The nanobody in this design covers a largely helical surface of pyridoxal kinase from Gammaproteobacteria, where hydrophobic side chains lie among polar and charged ones. All structures and outcomes here are computed, so each change in binding is a prediction rather than a measurement.

Target: MSRRAWSHFFVDDAIQLADMMGPNLYELGVLTGRQLRSFDEVVEAARQLVSWGVKKVLVKHLGDCSRDKQAFEMLLVTPEQTLHIARPLYTFAKMPVGVGDLICSVMLASLLNGYEDKQALERTTSVVDAVMRLTKEHDSYELRLIDARHQIMDPQVRYQATVI

Starting nanobody: QVQLQESGGGLVQAGGSLRLSCAASGNPYDLRLMGWYRQAPGKEREFVAAINIDGRTGYADSVKGRFTISRDNAKNTVYLQMNSLKPEDTAVYYCASILRGYWGQGTQVTVSS

Residues are numbered sequentially along each chain, without an antibody numbering scheme. Each variant makes one change to the template, the best design so far, which is initially the starting nanobody.

The binder's Gly58, in CDR2, only grazes the target's Trp52. Is the glycine 58 to glutamate variant predicted to bind more strongly?

Prediction: No, it appears to bind more weakly. The complex cannot be placed with confidence, so any explanation is tentative, but glutamate may be too long for this spot.

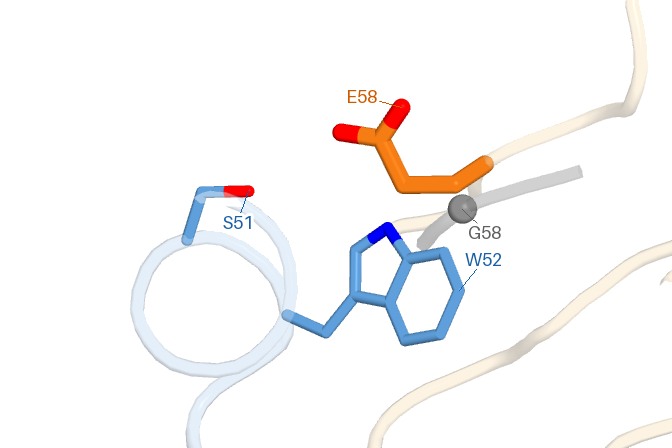
Glycine 58 to glutamate near the target's Ser51 and Trp52, with the old residue in gray, the new one in orange and target residues in blue. Throughout, dashed lines are the polar contacts of just the one model drawn; only those that persist from model to model count as bonds in the text.

Would changing the same glycine 58 to aspartate give a variant preferred over the template?

Prediction: Yes, it is expected to bind better, and it becomes the template. Asp58 hydrogen-bonds to the target's Gln48 and Trp52 and rests against the tryptophan, which the binder's Ile98 now also contacts. Aspartate has glutamate's charge but is one carbon shorter, so reach probably makes the difference.

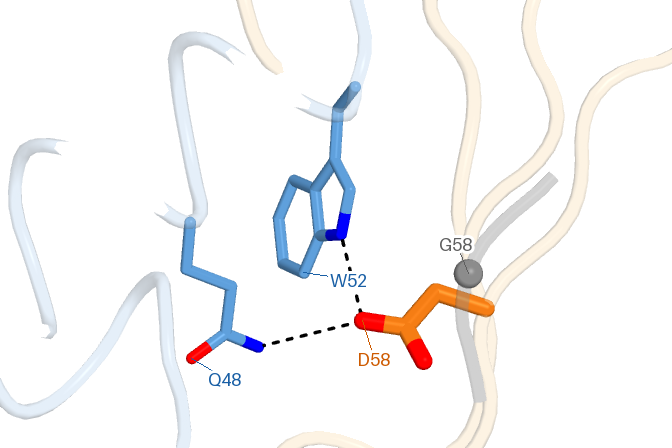
Glycine 58 to aspartate, with the target's Gln48 and Trp52.

In CDR1, the binder's Asp30 brushes the target's Gln16. Say we change aspartate 30 to glutamate: gain, loss, or no real change?

Prediction: No real change in modelled binding, and Asp30 stays. The longer side chain brings its negative charge near the target's Asp12, an unpromising pairing that seems to cost little.

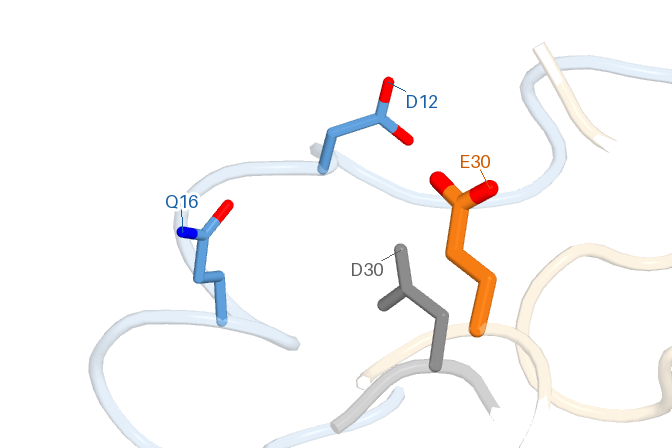
Aspartate 30 to glutamate, with the target's Asp12 and Gln16.

Next door, the binder's Tyr29 lies against the target's Gln16 and Asp19 and hydrogen-bonds to the latter. Is binding impaired by changing tyrosine 29 to histidine?

Prediction: No, it is expected to be preserved, and the template keeps Tyr29. Histidine still rests on Gln16 and now hydrogen-bonds to its backbone, perhaps compensating for the lost bond to Asp19. Elsewhere, the binder's Arg56, Asp58 and Trp103 lose contacts with the target's Ser51, Gln48 and Trp6, respectively, with no evident net cost.

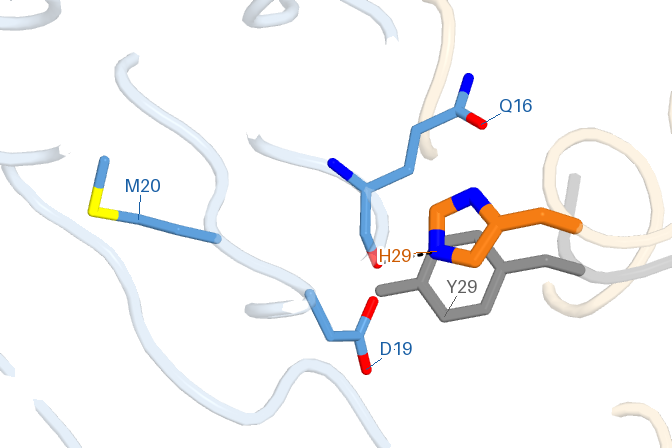
Tyrosine 29 to histidine, with the target's Gln16, Asp19 and Met20.

The binder's Arg56, in CDR2, hydrogen-bonds to the backbone of the target's Ser51. Does changing arginine 56 to serine weaken or strengthen the grip?

Prediction: It greatly weakens the computed grip, leaving no reliable binding arrangement. Serine is probably too short to reach that backbone. Yet the His29 variant lost the same bond without harm, so this contact alone does not explain the drop.

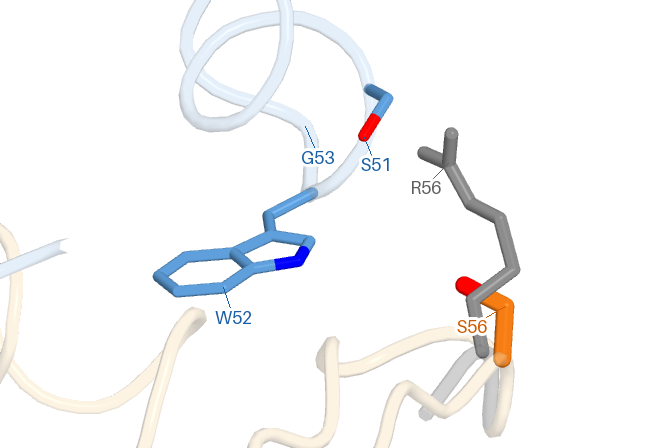
Arginine 56 to serine, with the target's Ser51, Trp52 and Gly53.

The binder's Leu33, in CDR1, presses against the target's Trp52. Is the leucine 33 to phenylalanine variant predicted to bind more strongly?

Prediction: No, it appears to bind far more weakly, and its position on the target becomes uncertain. Both side chains are hydrophobic, which points to shape: a rigid ring may not fit where the branched leucine does.

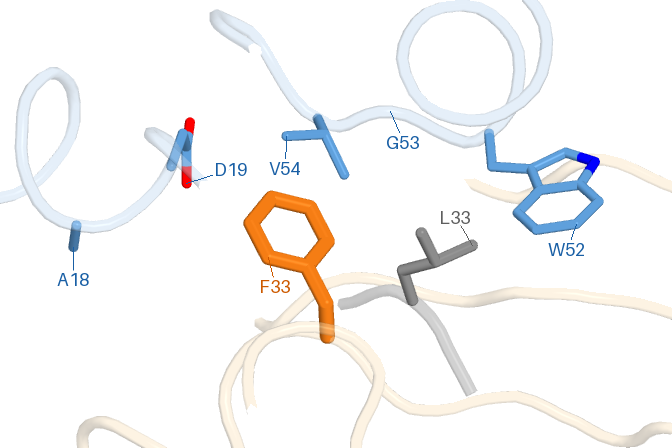
Leucine 33 to phenylalanine, with the target's Asp19, Trp52 and Val54 among the residues drawn.

The template's Asp58 hydrogen-bonds to the target's Gln48 and Trp52 and leans on the latter. Would the aspartate 58 to serine variant be preferred?

Prediction: No, neither is expected to bind better, so Asp58 stays. Serine keeps both the hydrogen bond and the packing with Trp52 but lets go of Gln48. This suggests that a short polar group beside the tryptophan matters more than the negative charge or the bond to Gln48.

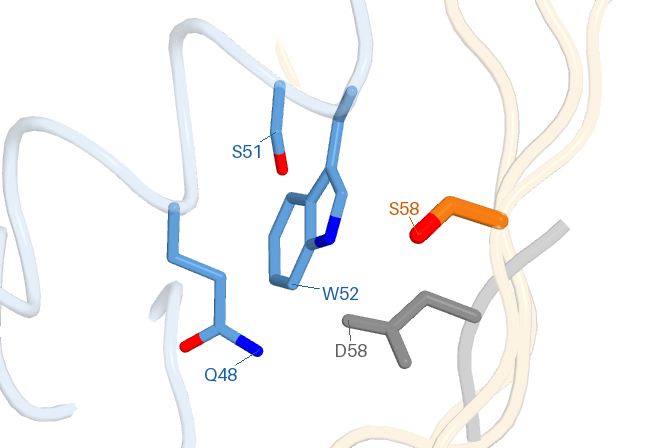
Aspartate 58 to serine, with the target's Gln48, Ser51 and Trp52.

Back in CDR1, the binder's Asp30 has only its glancing contact with the target's Gln16. Say we change aspartate 30 to tyrosine: gain, loss, or no real change?

Prediction: A gain in modelled binding, and Tyr30 joins Asp58 in the template. The ring covers the target's Ile15 and Gln16, and the residue hydrogen-bonds to Gln16. The binder's Tyr29 also picks up packing and a backbone hydrogen bond with Ile15, while Asp58 loses its bond to the target's Gln48. Tyrosine likely suits this mixed patch because it offers both a nonpolar face and a polar tip.

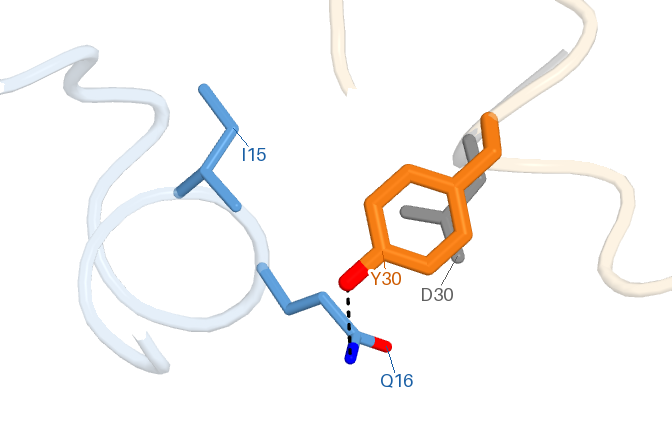
Aspartate 30 to tyrosine, with the target's Ile15 and Gln16.

In CDR3, the binder's Ile98 sits against the target's Trp52. Is binding impaired by changing isoleucine 98 to serine?

Prediction: Yes, it is expected to be severely impaired, and no trustworthy arrangement of the complex emerges. A small polar side chain presumably leaves a gap where isoleucine fitted against the tryptophan.

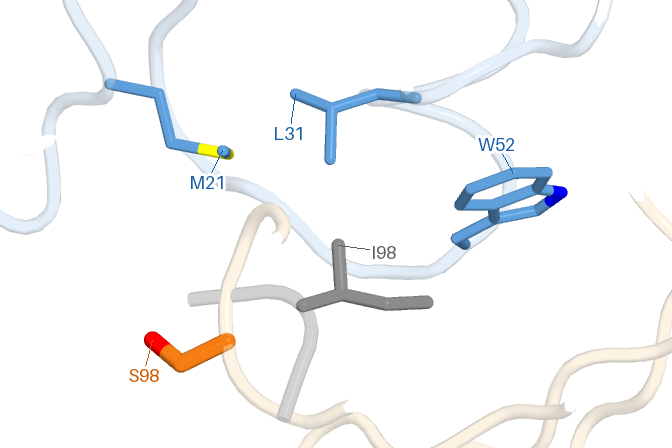
Isoleucine 98 to serine, with the variant laid onto the earlier design's pose beside the target's Met21, Leu31 and Trp52.

The binder's Tyr29 now rests on the target's Ile15 and Gln16, hydrogen-bonding to the Ile15 backbone and to Asp19. Does changing tyrosine 29 to phenylalanine weaken or strengthen the grip?

Prediction: It weakens the computed grip. The ring keeps its packing, but both hydrogen bonds disappear. Since histidine made a hydrogen bond and was tolerated in an earlier template, this position seems to need a ring with a polar group.

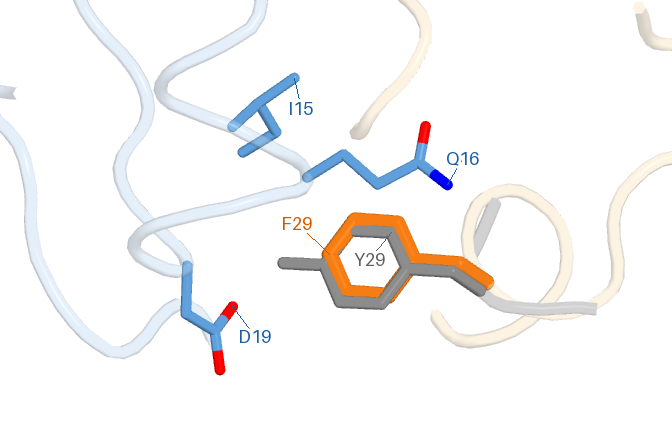
Tyrosine 29 to phenylalanine, with the target's Ile15, Gln16 and Asp19.

The binder's Tyr102, in CDR3, makes only faint contact with the target's Trp6. Is the tyrosine 102 to valine variant predicted to bind more strongly?

Prediction: No, it appears to bind more weakly. Valine finds no lasting partner on the target, and the binder's Tyr29 loses its packing and hydrogen bond with the target's Ile15. The ring may help position the binder, though its own light contact explains little.

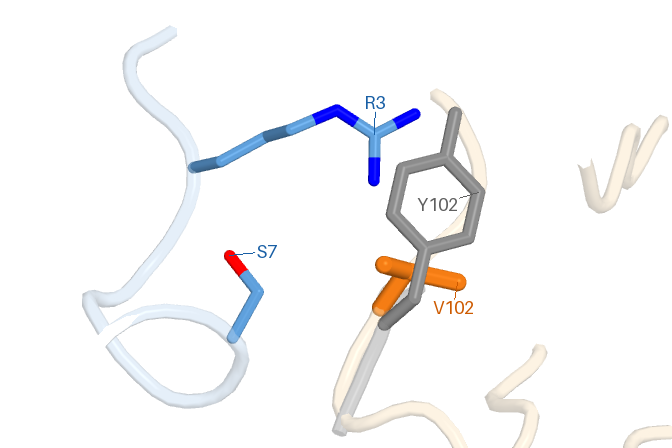
Tyrosine 102 to valine, with the target's Arg3 and Ser7.

The binder's Tyr30 covers the target's Ile15 and Gln16 and hydrogen-bonds to Gln16. Would the tyrosine 30 to serine variant be preferred over the template?

Prediction: No, the template is expected to bind better. Serine holds no persistent contact with the target. A hydroxyl alone is apparently insufficient without the ring's reach and surface.

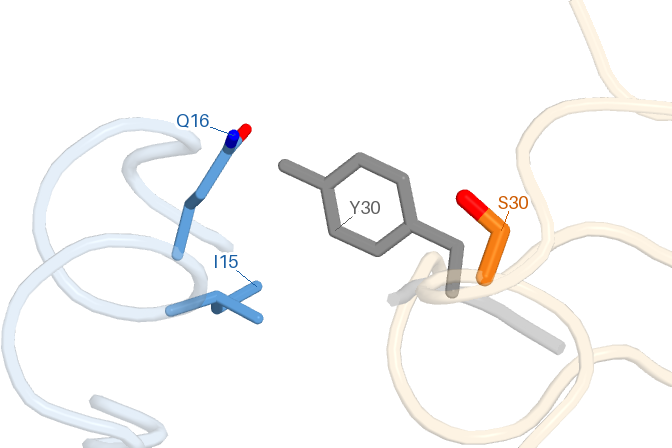
Tyrosine 30 to serine, with the target's Ile15 and Gln16.

Return to the binder's Tyr102, which skims the target's Trp6. Say we change tyrosine 102 to phenylalanine: gain, loss, or no real change?

Prediction: No real change in modelled binding, so Tyr102 remains. Phenylalanine settles against the target's Ala5. Together with the valine variant, this suggests that the ring is useful here and the hydroxyl dispensable.

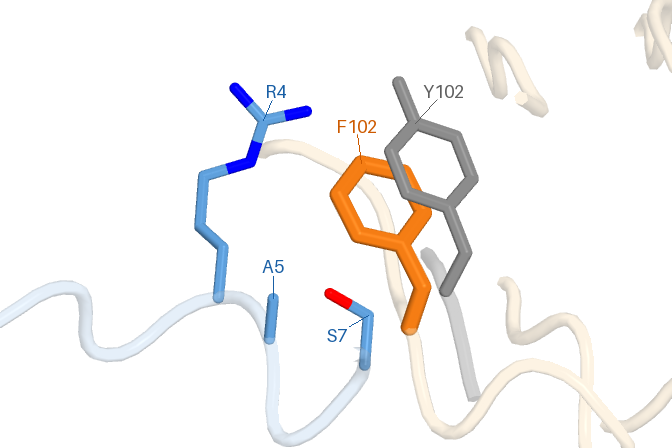
Tyrosine 102 to phenylalanine, with the target's Arg4, Ala5 and Ser7.

The binder's Leu33 is in contact with the target's Trp52. Is binding impaired by changing leucine 33 to tryptophan?

Prediction: Yes, it is expected to be badly impaired, with no dependable placement on the target. As with phenylalanine, the likely trouble is too much bulk for the space beside Trp52.

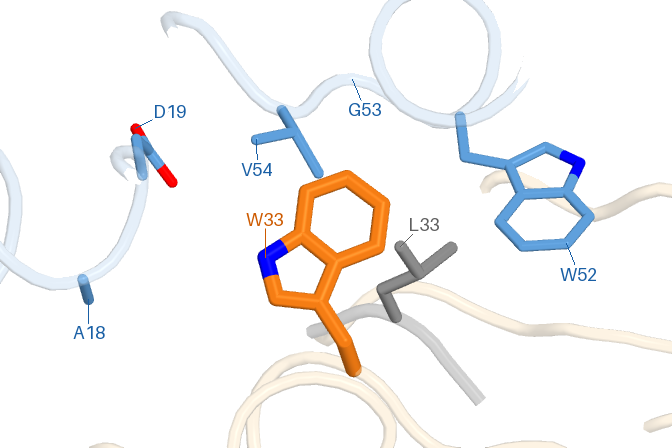
Leucine 33 to tryptophan, with the target's Asp19, Trp52 and Val54 among the residues drawn.

The binder's Gly101, in CDR3, lightly touches the target's Trp6 and Phe10. Does changing glycine 101 to tyrosine weaken or strengthen the grip?

Prediction: It greatly strengthens the computed grip, and Tyr101 enters the template. The new ring lies against the target's Glu27 and Leu31, and the binder's framework residue Trp103 also gains contact with Leu31. Tyrosine probably fills space that glycine left empty, burying more of this helix.

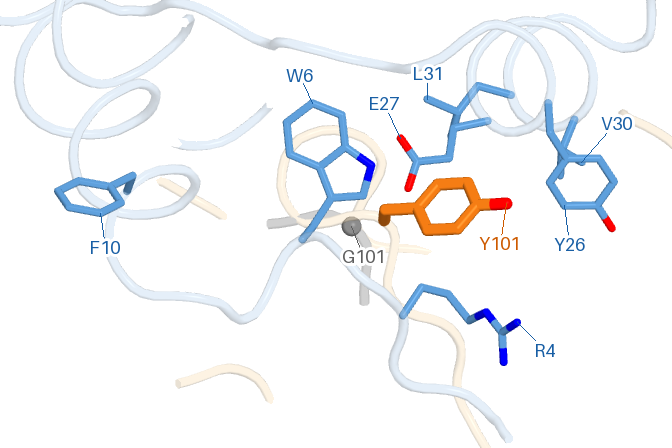
Glycine 101 to tyrosine, with the target's Trp6, Phe10, Glu27 and Leu31 among the residues drawn.

In this template, the binder's Asp58 rests on the target's Trp52 and hydrogen-bonds to it. Is the aspartate 58 to lysine variant predicted to bind more strongly?

Prediction: No, it appears to bind more weakly. Lysine still touches Trp52 but loses the hydrogen bond. The binder's Tyr30 also stops packing against the target's Ile15 and Gln16, although the binder's Asn27 gains a hydrogen bond to Gln16. Long side chains of either charge have now fared poorly at 58, which again points to length.

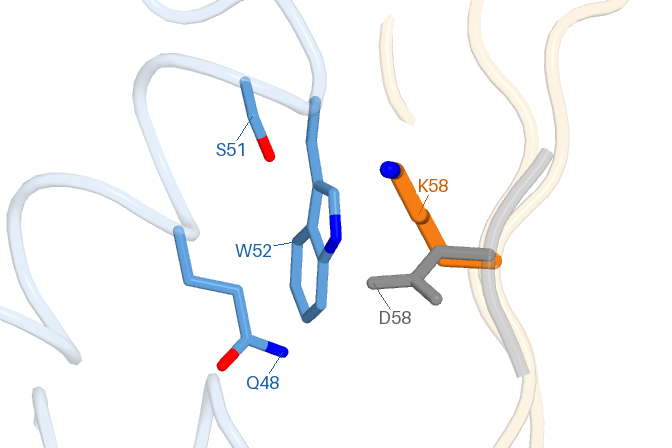
Aspartate 58 to lysine, with the target's Gln48, Ser51 and Trp52.

The binder's Ile98 nestles against the target's Trp52. Would the isoleucine 98 to tyrosine variant be preferred over the template?

Prediction: No, the template is expected to bind far better, and the variant cannot be positioned with any certainty. With both serine and tyrosine faring so poorly, this site probably needs a nonpolar side chain of about isoleucine's size.

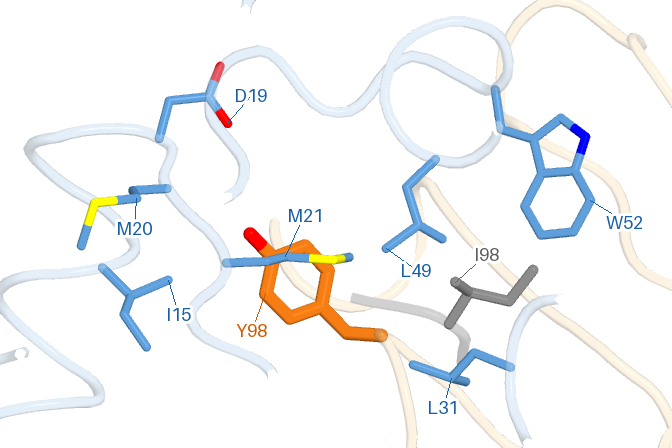
Isoleucine 98 to tyrosine, with the target's Met21, Leu31, Leu49 and Trp52 among the residues drawn.

The best design carries three changes: aspartate 30 to tyrosine, glycine 58 to aspartate and glycine 101 to tyrosine. It is predicted to bind far better than the starting nanobody, and its interface is modelled with confidence.

Final nanobody: QVQLQESGGGLVQAGGSLRLSCAASGNPYYLRLMGWYRQAPGKEREFVAAINIDGRTDYADSVKGRFTISRDNAKNTVYLQMNSLKPEDTAVYYCASILRYYWGQGTQVTVSS

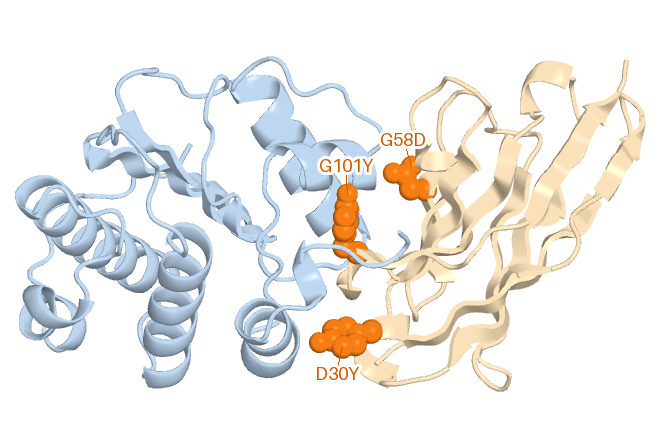
The whole final complex, with the target in pale blue, the binder in pale orange and the side chains that differ from the start as orange spheres.

The predictions favor a close fit around the target's Trp52, which meets the binder's Leu33, Phe47, Ala50, Asp58 and Ile98. They favor medium-sized aliphatic side chains at 33 and 98, a short hydrogen-bonding one such as aspartate or serine at 58, and keeping arginine at 56.

On either side, they favor aromatic rings. The binder's Tyr29 and Tyr30 cover the target's Ile15 and Gln16 and hydrogen-bond to its Asp12, Gln16 and Asp19. The binder's Tyr101 covers the target's Glu27 and Leu31, with Tyr37 and Trp103 from the framework also meeting Leu31, and either tyrosine or phenylalanine serves at 102. The binder's Arg100 forms a salt bridge with the target's Asp12, and its Leu99 rests on the target's Met21, though neither was varied.

The changes the predictions disfavor are rings at binder positions 33 and 98, long charged side chains at 58, a ring without a polar group at 29, and shrinking the side chains at 30, 56, 98 or 102.